# Fitting a minibinder to a dioxygenase surface

How do you hold on to a surface whose chemistry changes every few residues? Our site, on a 2,4'-dihydroxyacetophenone dioxygenase family protein from Gammaproteobacteria, mixes greasy side chains, acidic groups and exposed backbone. An 83-residue minibinder has to accommodate them all. Every structure and verdict here reflects a computational prediction of the interface, not a laboratory measurement.

Here is the target: MASVELPTPVKVTELPETPLTSGHINHNDLPWVEQGGGIEMKLLRVSDDTGHWISMNRFQPGSQLPPHRHSGGVFAFTISGTWGYLESDFRSTAGSVVREPANTAHTLYVPADAKEPAVVIFFIEGSLVHYLPDGSIWGISDGHTQIADYIALAQAQGHPVTRDMLLK

And here is our starting binder: MKKVVSLLKLKDGYILEVADVDVLELPEDASFEDAFDKYIKKYTKKNGLKFDGIYELSYFVGMAVFRFKLNGEKYIAKIRKSR

Backbone model:
């Protein structure tokens, strides 16, 4: 009985040249940086030209973010744990995909009785508009604010980070 | 216990830019105001700045936002309690 010979992978012999190349990081090469309030961050990408950034957050049980509005859209993928928005009926768990339409305000929370931290990756466009408790706006931050804060806090916590460690 | 501080400047009156960060060690019963007082004494002494007072203080869950002036310029301190 002749053996079945598996095909050798075929290399595409010619592809169009492009001016841009694929980027890569492993988030394990970036430190978790304490943000306060039971919140840690790894900042994975900040784009200067599209207003896009990617964060990975770890939220302890009972964490709650102050209310804010994203000027662009947000996608979130849940790696582990449980979280939700006070304004919505759903709860996200591992494998959940959440889409936030542009210009909607949200208050993220993790249930106080959760058994583990929530770990979530966010793909974020645009600026954050920050609210005071009375509903007025006190400031606007963006990816530049995020990367400056992340690098400075990382240094202050003994985990130096440079911009070239982030996904380009 | 610890509190995380981000010191922000207002560019064009509304755009937040990070000027400084710190992680403060504090007594377990320390308030956000205690944290601010410790931070601002340290920061102004280090940088030779005059603290001109708080004009607004706002509280959130696990965070306080201090709006104040140093040498006549507006600053914001975002102070968040650590777990």
């Amino acid at each position: 009985m002749a053996s079945v010979e598996l095909p050798t992978p075929v290399k595409v012999t010619e592809l169009p040249e492009t001016p841009l190349t694929s980027g890569h990081i492993n988030h394990n090469d970036l430190p978790w940086v304490e943000q306060g309030g039971g919140i840690e961050m790894k900042l994975l990408r900040v784009s200067d030209d599209t207003g896009h950034w990617i964060s990975m957050n770890r939220f302890q049980p009972g964490s709650q973010l102050p209310p804010h509005r994203h000027s662009g859209g947000v996608f979130a993928f849940t790696i582990s744990g449980t979280w939700g928005y006070l304004e919505s009926d759903f709860r996200s768990t591992a494998g959940s995909v959440v889409r936030e339409p542009a210009n909607t305000a949200h208050t993220l929370y993790v249930p106080a009785d959760a058994k583990e931290p929530a770990v979530v990756i966010f793909f974020i466009e645009g600026s954050l508009v920050h609210y005071l408790p009375d509903g007025s706006i006190w400031g606007i931050s963006d990816g530049h604010t995020q990367i400056a804060d992340y690098i400075a806090l990382a240094q202050a916590q003994g985990h130096p980070v440079t911009r070239d460690m982030l996904l380009k | 216990m610890k509190k995380v501080v981000s010191l922000l400047k207002l560019k064009d009156g509304y755009i937040l830019e990070v000027a400084d960060v710190d992680v403060l060690e504090l007594p377990e019963d320390a308030s956000f105001e205690d944290a601010f007082d410790k931070y601002i004494k340290k920061y102004t002494k280090k940088n030779g700045l005059k603290f001109d007072g708080i004009y607004e203080l706002s509280y959130f869950v696990g965070m306080a936002v201090f709006r104040f002036k140093l040498n006549g310029e507006k600053y914001i301190a975002k102070i968040r309690k650590s777990r």

In the starting model, binder Y14 and L16 form backbone hydrogen bonds with target I140, and binder K81 does the same with target G37. Binder valines lie along the target helix carrying D149 and L153, while other side chains gather around target W138 and P66. We compare each mutant with the current lead, meaning the best design up to that point.

## S6Y

What S6Y produces is far weaker predicted binding, so we keep the starting design. Binder S6, on the first strand, hydrogen-bonds to target D149. With tyrosine there, the binder cannot be placed reliably, which leaves no new contacts to inspect. Both side chains carry a hydroxyl, but the ring plausibly holds it too far out and needs too much room.

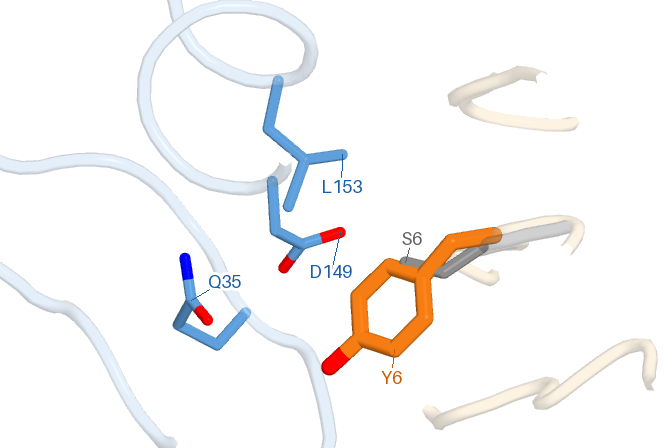
S6Y laid onto the earlier design's pose, with the old side chain gray, the new one orange, and target Q35, D149 and L153 blue. The close-ups each come from a single predicted structure, whose polar contacts are dashed; a bond that most other predictions lack is treated as absent in the text.

## R80A

Basically, R80A pushes predicted binding sharply upward, and this mutant becomes the current lead. Binder R80, on the fifth strand, lies against target Q35 and G36 and hydrogen-bonds to the Q35 backbone. Alanine keeps only the G36 contact, and binder V65 also loses touch with target W138.

Why would giving up contacts help? One reading is that arginine, long and costly to strip of water, fits this spot too poorly for its hydrogen bond to compensate.

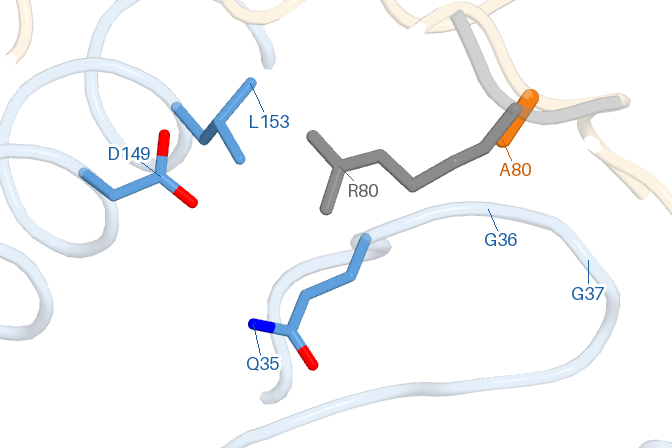
R80A beside target Q35, G36, G37, D149 and L153.

## V4F

Set against the current lead, the V4F mutant is predicted to bind worse, so valine stays. On the first strand, binder V4 touches target Q35, G36 and L153. Phenylalanine keeps G36 but trades the others for E34 and Q157. Meanwhile, binder V23 picks up target A156, and binder S82 loses a hydrogen bond to target E34. The larger ring may unsettle its neighbours more than its extra reach is worth.

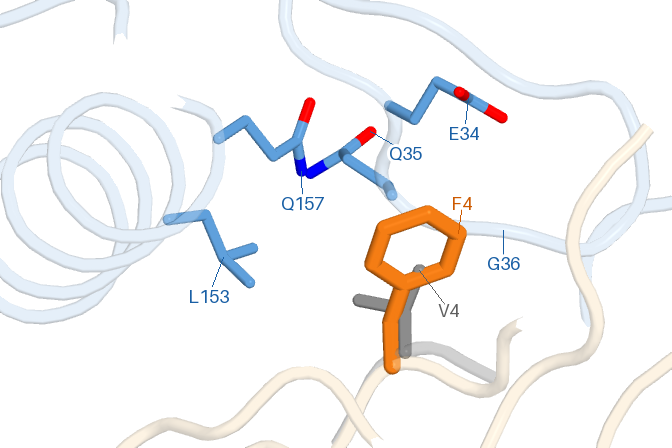
V4F among target E34, Q35, G36, L153 and Q157.

## A80G

What A80G gives us is tighter predicted binding, and we carry it forward. Binder A80 rests on target G36, whereas glycine only grazes G36 and G37. Nearby, binder R83 gains a contact with target E34.

Notice the order at this position: alanine ranks above arginine, and glycine above alanine. The target's glycines offer essentially bare backbone, so I infer that less bulk lets the chains settle together more comfortably.

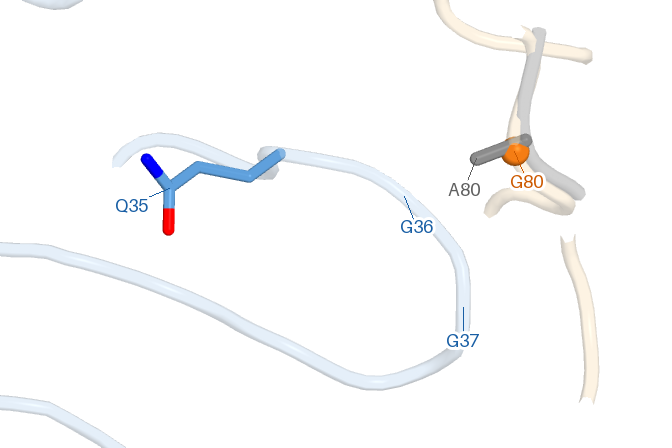
A80G facing target Q35, G36 and G37.

## K81E

K81E moves predicted binding essentially nowhere, and the lead keeps its lysine. This swap reverses a charge on the binder's fifth strand, yet either residue makes the same hydrogen bond to target G37. That bond joins backbone to backbone, which probably explains why the charge matters so little.

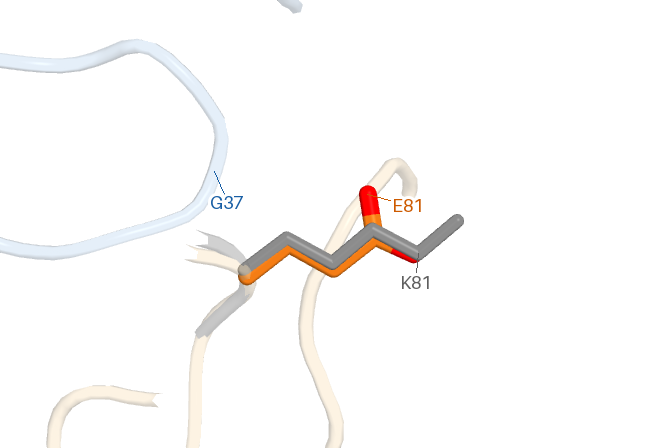
K81E next to target G37.

## S6D

Compared with the current lead, the S6D mutant has worse computed binding, and we drop it. Where binder S6 offers target D149 a hydrogen bond, aspartate puts one negative charge beside another. Binder V4 also loses its contact with target L153. Repulsion is a likely contributor, and together with the tyrosine result, this suggests that the position needs a small, neutral hydrogen-bond donor.

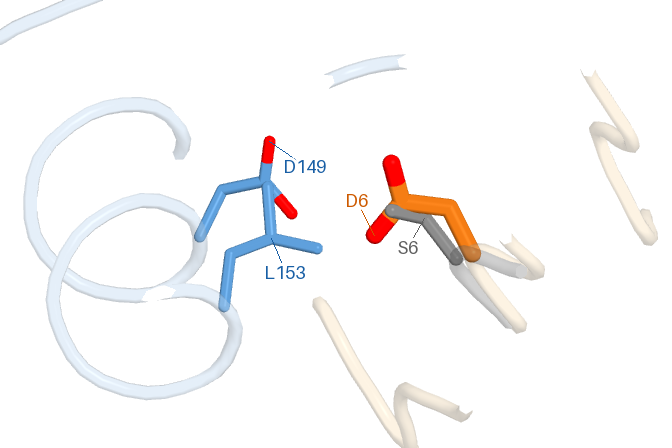
S6D with target D149 and L153.

## E56M

What E56M yields is much the same predicted binding, so the lead stands. Binder E56, on the third strand, only brushes target L132. A greasy methionine could in principle pair with that leucine, but it finds no lasting contact with the target. This position seems to lie at the margin of the interface.

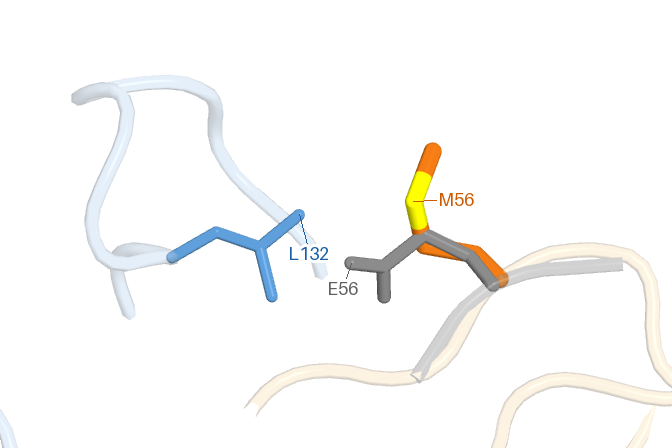
E56M near target L132.

## S82E

S82E pushes modelled binding downward, and we retain serine. Binder S82 sits in the loop at the end of the chain, hydrogen-bonded to target E34. Glutamate still touches E34, but the bond is gone. A charged carboxylate cannot donate a hydrogen bond as a hydroxyl does, and bringing two acids together may add to the cost.

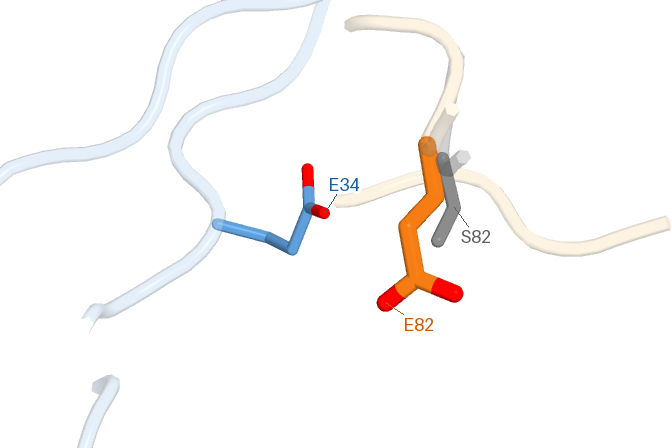
S82E alongside target E34.

## V21A

Weighed against the current lead, the V21A mutant is predicted to bind better, and it takes over, with G80 still in place. On the binder's second strand, valine and alanine both contact target A152 and L153. The differences appear elsewhere: binder V4 leaves target Q35, G36 and L153 for E34, and binder K78 gains contact with target W138.

Perhaps the smaller side chain lets the binder's sheet sit differently against the helix. We cannot tell which of these shifts supplies the benefit.

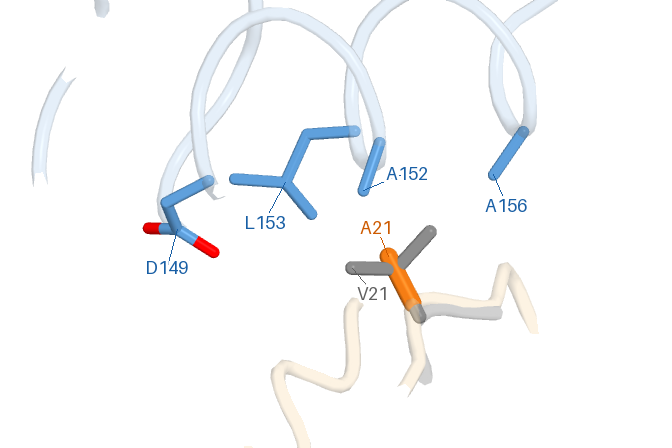
V21A against target D149, A152, L153 and A156.

## E56A

What E56A leaves us with is roughly unaltered predicted binding, and we pass on it. The glutamate's glancing contact with target L132 disappears. Binder F60 gains L132, while binder R67 loses target W138. Since neither methionine nor alanine changes the outcome, this side chain probably contributes little.

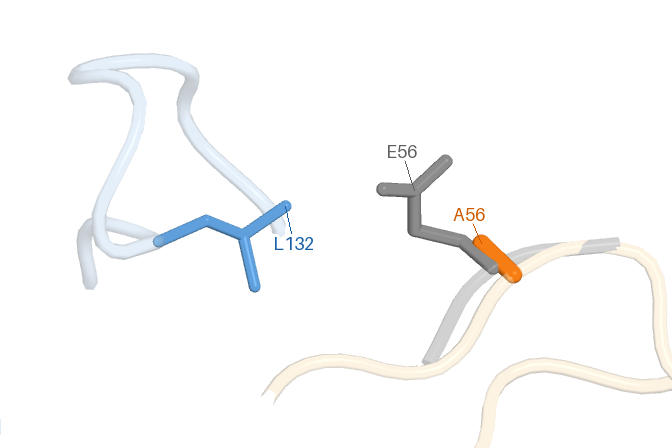
E56A with target L132.

## V61P

Basically, V61P leaves computed binding where it is, so valine remains. Both residues touch target Q64 from a binder loop, although binder M63 loses target G36 in the mutant. Proline restricts the backbone and removes an amide hydrogen, and this loop apparently tolerates both changes.

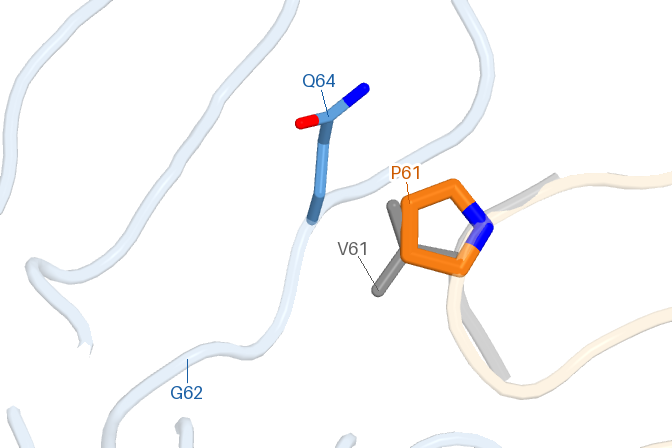
V61P near target G62 and Q64.

## D22G

Next to the current lead, the D22G mutant is about equivalent in predicted binding, and it is not adopted. Binder residue 22, on the second strand, hardly reaches target A156 in either form. Side chains alternate direction along a strand, so with binder A21 and V23 facing the helix, this one likely points away.

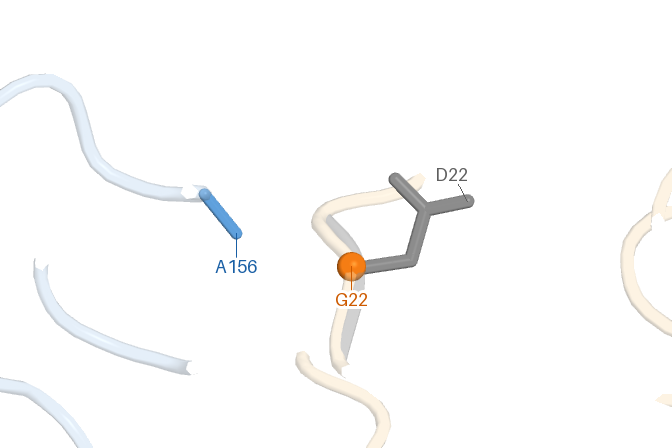
D22G beside target A156.

## K81L

What K81L produces is no real change in predicted binding, and again we keep lysine. Leucine preserves the binder's backbone hydrogen bond to target G37. Positive, negative and greasy side chains all fare alike here, which supports the idea that the main chain does the work.

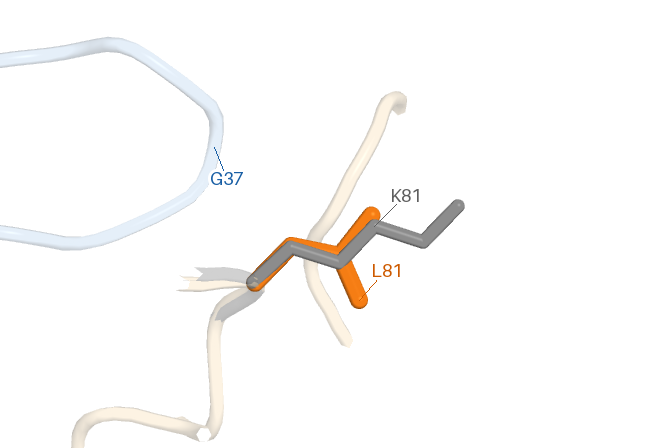
K81L facing target G37.

## S58T

S58T pushes modelled binding neither up nor down, so the lead is unchanged. Binder S58, on the third strand, rests against target P133. Threonine, with its added methyl group, also reaches target L132, while binder M63 loses target G36. The gain and loss may offset each other, or both may be minor.

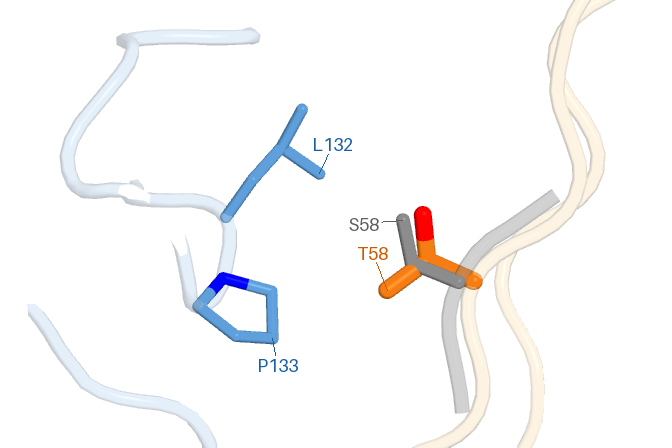
S58T with target L132 and P133.

## S58V

Judged against the current lead, the S58V mutant comes out about level in predicted binding, and serine stays. Like threonine, valine adds target L132 to the P133 contact, and binder M63 again parts from target G36. Valine has no hydroxyl, so that group appears dispensable here.

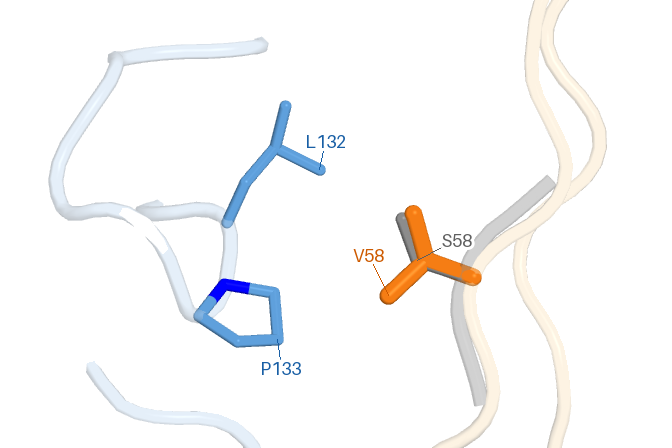
S58V against target L132 and P133.

## S58M

What S58M delivers is similar computed binding, and we leave it aside. Methionine gives up serine's contact with target P133 and reaches L132 and W138. Binder R83 gains a contact with target E34, and binder M63 loses target G36. Touching additional hydrophobic residues evidently does not guarantee a better prediction.

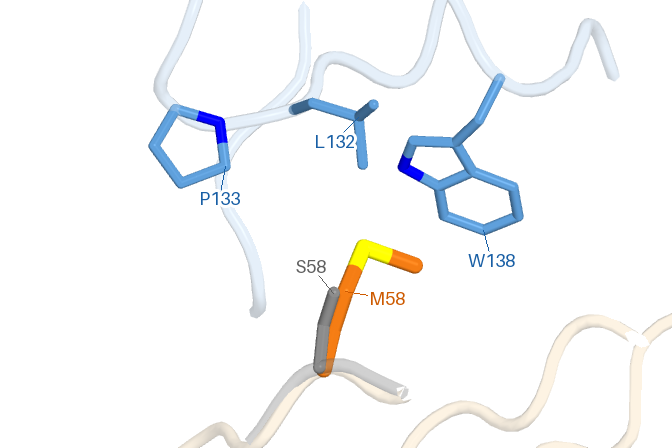
S58M among target L132, P133 and W138.

## V21A+R80G

The best design overall differs from the start by V21A+R80G. Its predicted binding is far better, and its interface is modelled with confidence.

Here is its sequence: MKKVVSLLKLKDGYILEVADADVLELPEDASFEDAFDKYIKKYTKKNGLKFDGIYELSYFVGMAVFRFKLNGEKYIAKIGKSR

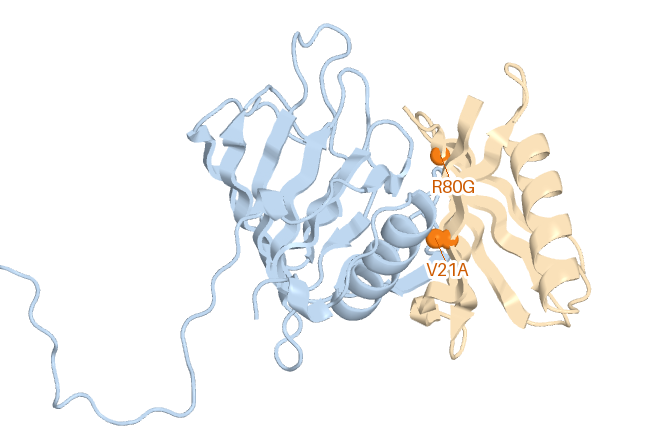
The whole final complex, with the target pale blue, the binder pale orange, and the V21A+R80G changes as orange spheres.

So what does this target want? The favored model rests on backbone hydrogen bonds, from binder Y14 and L16 to target I140 and from binder residue 81 to target G37. Binder L16, R67, I76 and K78 surround target W138, the ring of binder F60 meets the target's prolines, and binder V18 and V23 line the helix. Of these positions only 81 is varied, so the others' roles come from the model alone.

Above all, the predictions favor small side chains at close approaches: glycine at binder 80, opposite the target's glycines, alanine at 21, against the helix, and valine over phenylalanine at 4. They favor serine at binder 6 and 82, as a hydrogen-bond donor to target D149 and E34 respectively. They are largely indifferent to the swaps tried at binder 22, 56, 58, 61 and 81. What they tell us to avoid is bulk at binder 4, 6 and 80, and an acid at 6 or 82, where the target already presents one of its own.